The starting design was an antibody Fv set against a winged helix DNA-binding domain-containing protein from Burkholderiaceae. Every structure and binding outcome described here was computed rather than measured.

Target sequence: MEQGPSFPKLDDIERKLLNSIAEASLDGKPFLISDVIFANSIGSPATLSRRLTNLVNKELIVYSSDGDNRKKFLELTPKSKKYFAKLDELINAASAKKTR

Starting design: VH: EVHLVESGGALVKPGGSLKLSCAASGFTFSDYAMSWVRQTPDKRLEWVATIFDDGIDTYYPDSVKGQFTISRDNAKNTLYLQMSSLKSEDTAMYYCSIYISDTKEYWGQGTSVTVSS VL: DVLMTQTPLSLPVSLGDQASISCKSSQSVEDSDGTSYLEWYLQKPGQSPKLLVYKASNRASGVPDRFSGSGSGTDFTLKISRVEAEDLGTYYCFQTLHSPPAFGGGTKLEIK

Residues are numbered sequentially along each chain. The Fv straddled the target helix running from Pro45 to Asn57. Heavy-chain CDR-H3 met its polar residues Arg50, Arg51 and Asn54, while CDR-H2 covered a hydrophobic patch formed by target Ile33, Ile37 and Leu52. Light-chain CDR-L3 sat at the start of that helix, by target Ser44, and CDR-L1 reached target Asp11 and Asp12.

## Heavy-chain Y99R

With Y99R, the target was predicted to be held far more weakly. The tyrosine had packed against target Arg50, Thr53 and Asn54 and hydrogen-bonded to Arg51 and Asn54. The mutant could not be placed reliably, plausibly because it lost the ring and brought positive charge near two arginines.

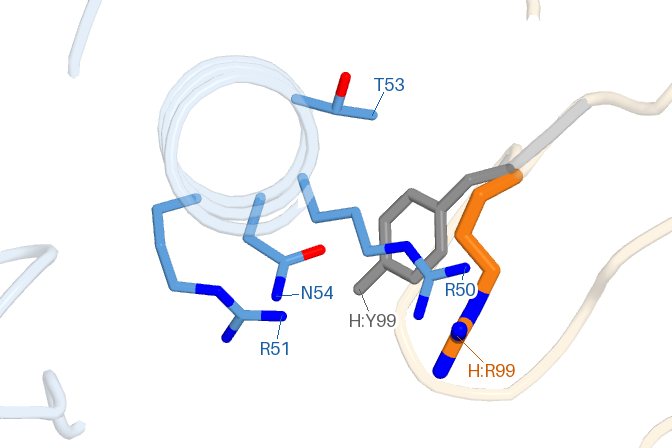
Heavy-chain Y99R overlaid on the parent pose, with the old side chain gray, the new one orange, and target Arg50, Arg51, Thr53 and Asn54 blue. Here and below, any dashes link polar atoms that lie close in one sampled model; the description keeps to bonds found in a majority of the models.

## Light-chain S32Y

The computed consequence of S32Y was a large loss in complex formation. Serine had hydrogen-bonded to target Asp12. Tyrosine may have been too long to keep that bond, but the model was too uncertain to explain so large an effect.

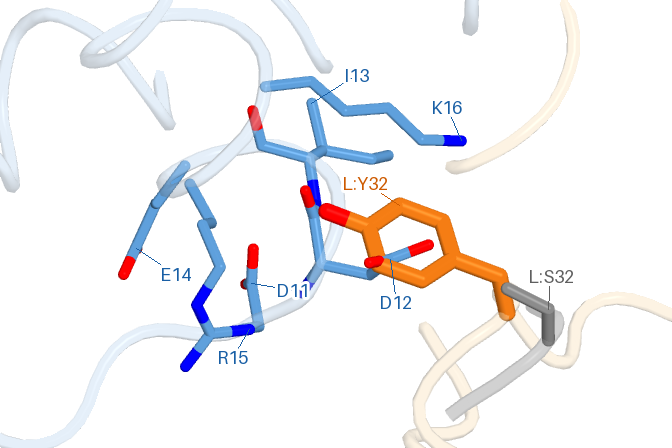
Light-chain S32Y overlaid on the parent pose, beside target Asp11 through Lys16.

## Light-chain L97S

L97S was predicted to make the binder stick less tightly. Leucine had shared a backbone-to-backbone hydrogen bond with target Ser44, and the mutant had no dependable pose. Serine offers the same backbone groups, so that contact did not explain the loss.

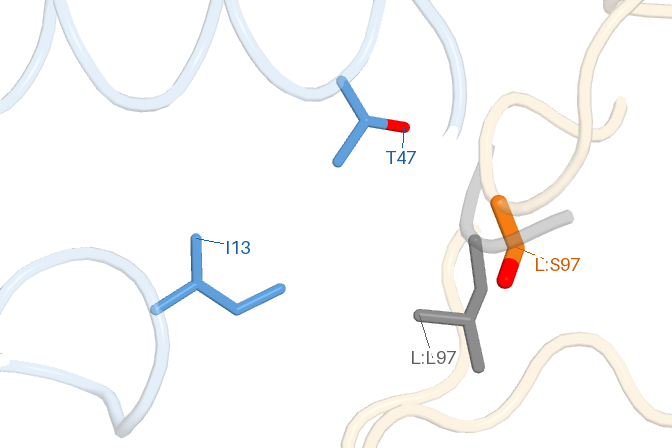
Light-chain L97S with target Ile13 and Thr47.

## Heavy-chain Y99T

In modelled binding, Y99T fell far short of the parent sequence. Its placement was unresolved, but threonine was probably too short to reproduce tyrosine's packing and its hydrogen bonds to target Arg51 and Asn54. Since a neutral replacement also suffered, losing tyrosine seemed a better explanation than charge alone.

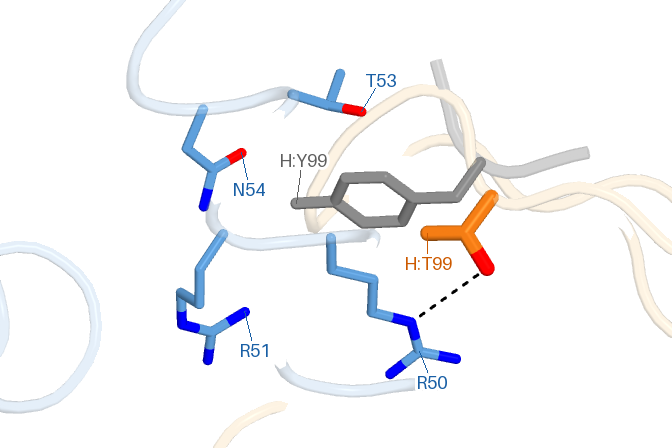
Heavy-chain Y99T with target Arg50, Arg51, Thr53 and Asn54.

## Heavy-chain D54A

D54A seemed inconsequential for predicted binding and was not kept. Aspartate had rested against target Ile33, whereas alanine lay against Lys72. The carboxylate apparently gave little net benefit.

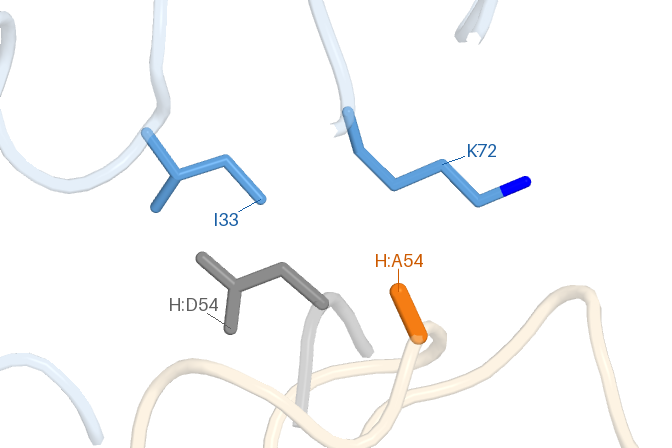
Heavy-chain D54A with target Ile33 and Lys72.

## Heavy-chain D57T

With D57T, the target was expected to be held more tightly, and the mutation entered the parent sequence. Aspartate had only grazed target Ile33 and Ser34, while threonine packed against Ile33. A compact, uncharged side chain with a methyl group likely suited this hydrophobic surface better than a carboxylate, which prefers water.

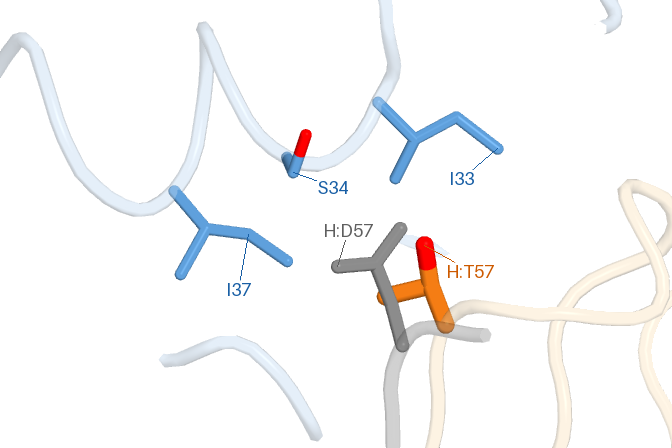
Heavy-chain D57T with target Ile33, Ser34 and Ile37.

## Heavy-chain S30A

S30A made no appreciable difference to computed complex formation and was left out. Serine's backbone had hydrogen-bonded to target Lys72 in the starting model, but the residue merely brushed it in the current parent. Alanine made no consistent contact, so there was probably little to lose.

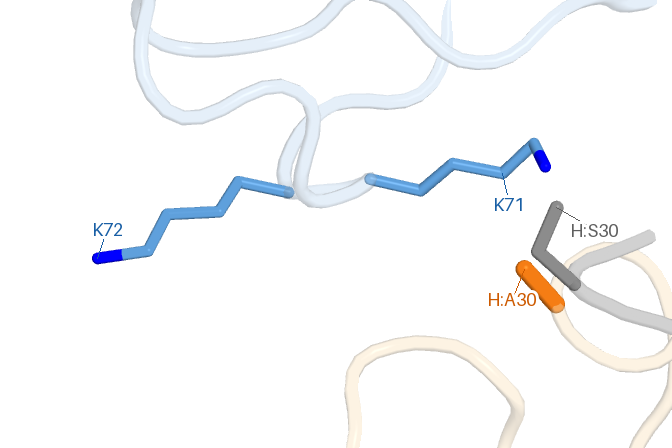
Heavy-chain S30A with target Lys71 and Lys72.

## Heavy-chain Y32A

Y32A left the binder predicted to stick about as before, and it was not adopted. The ring had leaned on target Thr53, which alanine scarcely reached. Meanwhile, heavy-chain Ala33 gained packing against target Ser49, and heavy-chain Asp53 gained a hydrogen bond to target Thr53, perhaps offsetting the loss.

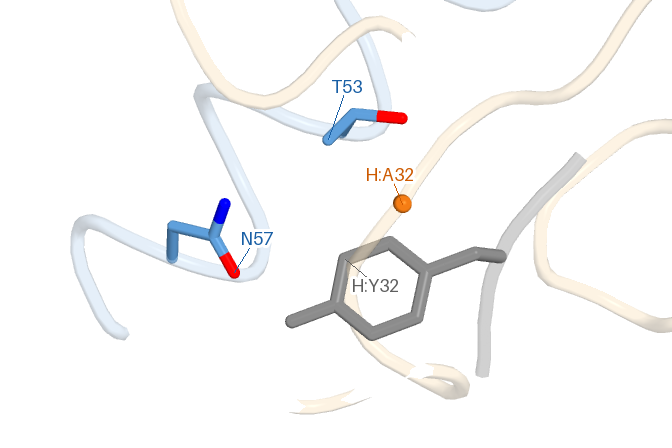
Heavy-chain Y32A with target Thr53 and Asn57.

## Light-chain T96S

The T96S mutant outperformed the parent sequence in predicted binding and replaced it. Threonine, although hydrogen-bonded in the starting model, had only glancing contacts with target Ser44, Thr47 and Arg50 in the current parent. Serine made a backbone hydrogen bond to Ser44. Removing the methyl group may have let the loop settle against the start of the helix.

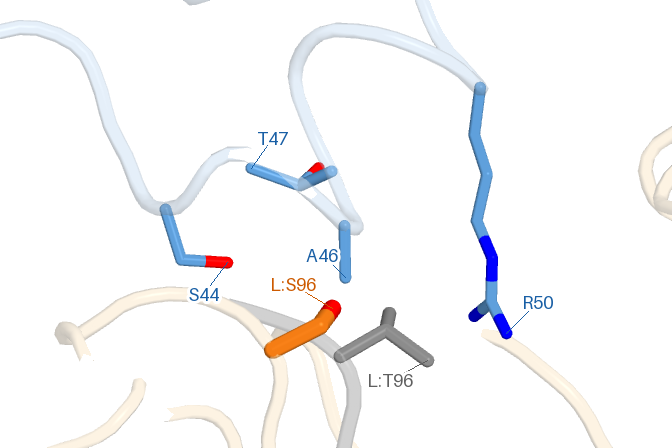
Light-chain T96S with target Ser44, Ala46, Thr47 and Arg50.

## Light-chain P101Y

P101Y appeared highly unfavorable to modelled binding. Proline had nestled against target Ala46, and no trustworthy arrangement emerged with tyrosine. The large ring may have crowded the helix, or the loop may have needed proline's rigidity.

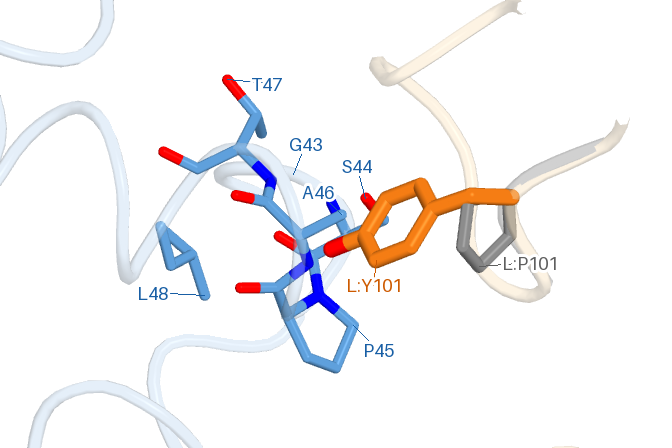
Light-chain P101Y overlaid on the parent pose, beside target Gly43 through Leu48.

## Heavy-chain F52L

With F52L, the predicted hold on the target weakened. Phenylalanine had spanned target Ile33, Ile37, Ser49 and Leu52, but leucine reached only Ile33 and Ser49. Heavy-chain Thr57 also lost its packing against both isoleucines, suggesting that the broad ring both covered the patch and supported its neighbor.

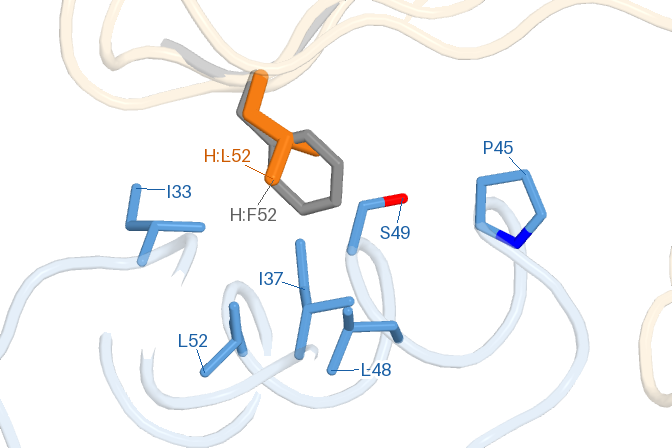
Heavy-chain F52L with target Ile33, Ile37, Ser49 and Leu52.

## Heavy-chain T57L

T57L brought a loss in computed complex formation. Leucine contacted target Ile33 and Ile37 as threonine had, and light-chain Ser99 gained packing against target Ser44, so the contacts did not explain the result. Threonine's small size may have mattered more than added hydrophobicity.

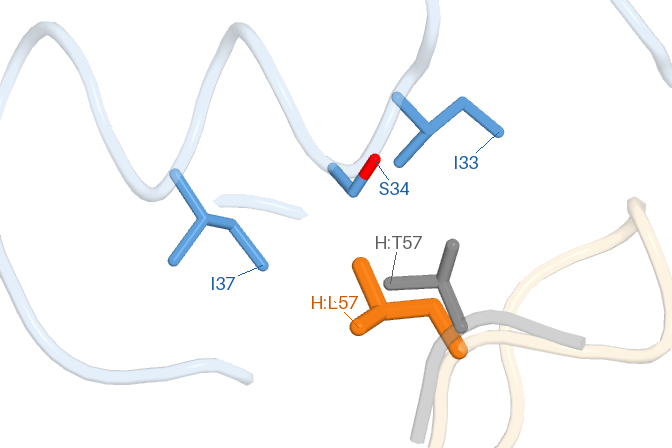
Heavy-chain T57L with target Ile33, Ser34 and Ile37.

## Light-chain P101F

P101F was predicted to make the binder stick far less tightly. Proline's fit against target Ala46 gave way to an uncertain pose. Phenylalanine fared like tyrosine, pointing to aromatic bulk or the loss of proline rather than the hydroxyl.

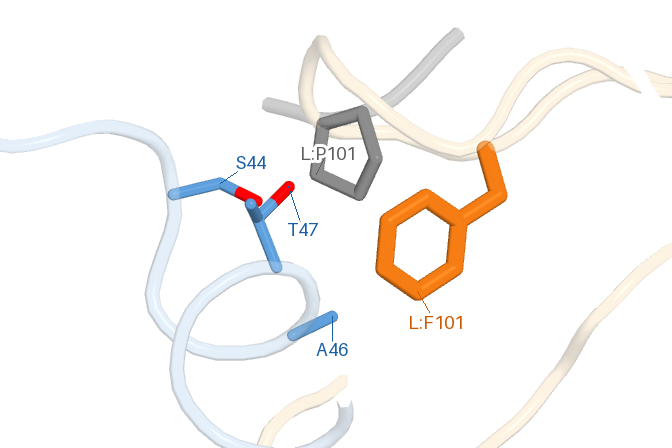
Light-chain P101F with target Ser44, Ala46 and Thr47.

## Heavy-chain D53V

The D53V mutant surpassed the parent sequence in modelled binding and was carried forward. Both residues packed against target Tyr63, so no new partner accounted for the gain. Valine plausibly offered the ring a better nonpolar surface and cost less to remove from water.

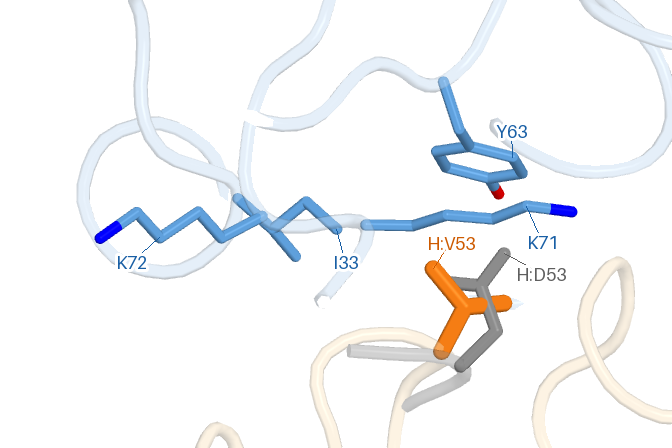
Heavy-chain D53V with target Ile33, Tyr63, Lys71 and Lys72.

## Heavy-chain D102G

D102G seemed strongly unfavorable to predicted binding. Aspartate had formed a salt bridge with target Arg51 and a hydrogen bond with Asn54, while glycine only skimmed Asn54. Heavy-chain Asp31 also lost its salt bridge to target Lys71, heavy-chain Thr57 its packing against target Ile37, and heavy-chain Tyr99 its hydrogen bond to target Arg51. Removing a like charge near target Glu14 and gaining a hydrogen bond from light-chain Tyr41 to target Arg50 apparently could not compensate.

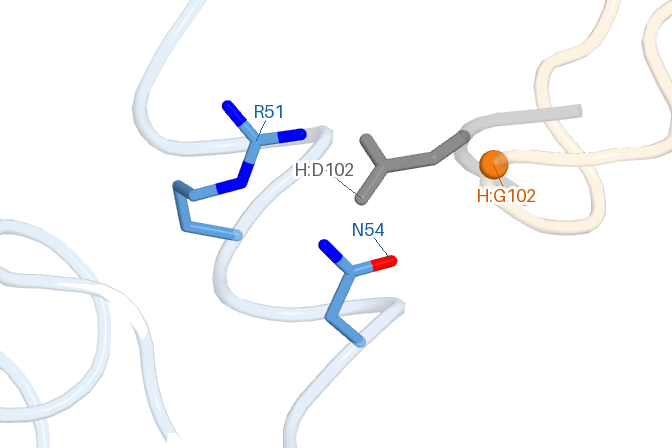
Heavy-chain D102G with target Arg51 and Asn54.

## Light-chain S32Y revisited

With S32Y in the updated parent sequence, the target was expected to be held about equally tightly, and serine was retained. The hydrogen bond to target Asp12 disappeared, tyrosine hardly reached target Lys16, and light-chain Asp31 lost its salt bridge to that lysine. These contacts did not explain why the previously damaging mutation was now tolerated.

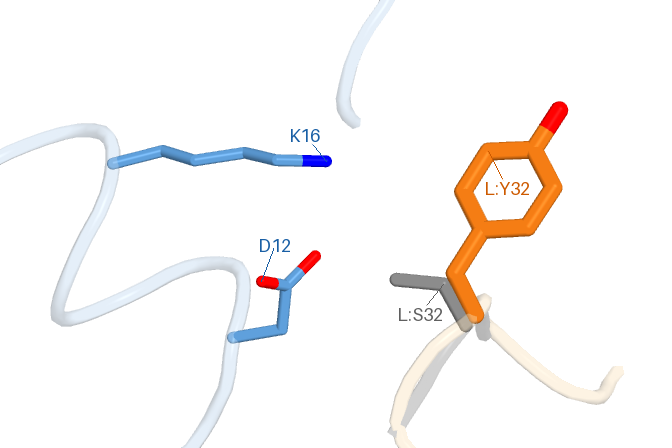
Light-chain S32Y with target Asp12 and Lys16.

## The resulting design

The best design combined heavy-chain D53V and D57T with light-chain T96S. Its predicted binding was far better than that of the starting design, and its interface was modelled with confidence.

Final sequence: VH: EVHLVESGGALVKPGGSLKLSCAASGFTFSDYAMSWVRQTPDKRLEWVATIFVDGITTYYPDSVKGQFTISRDNAKNTLYLQMSSLKSEDTAMYYCSIYISDTKEYWGQGTSVTVSS VL: DVLMTQTPLSLPVSLGDQASISCKSSQSVEDSDGTSYLEWYLQKPGQSPKLLVYKASNRASGVPDRFSGSGSGTDFTLKISRVEAEDLGTYYCFQSLHSPPAFGGGTKLEIK

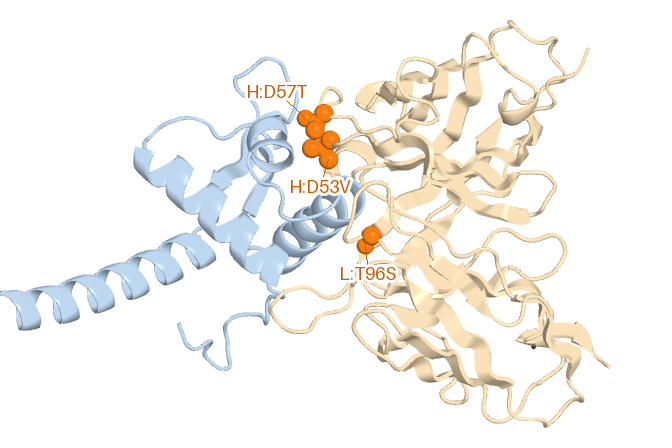
The final complex, with the target pale blue, the binder pale orange, and heavy-chain D53V and D57T and light-chain T96S as orange spheres.

At target Arg50, Arg51 and Asn54, the predictions favored keeping the ring and hydroxyl of heavy-chain Tyr99 and the negative charge of heavy-chain Asp102. Heavy-chain Glu105 and light-chain Glu39 also paired with target Arg50, though neither was tested. Around target Ile33, Ile37 and Tyr63, the favored heavy-chain residues were an aromatic Phe52 accompanied by compact, uncharged Val53 and Thr57. By target Ser44 and Ala46, they were the small light-chain Ser96 and Pro101, with Leu97 retained.

The predictions argued against replacing either heavy-chain Tyr99 or Asp102, putting leucine at heavy-chain 52 or 57, and putting serine at light-chain 97 or an aromatic ring at light-chain 101. Heavy-chain 30, 32 and 54 each tolerated alanine, while tyrosine at light-chain 32 was neutral at best. Overall, the models favored an intact polar center with modest changes in shape and charge around it.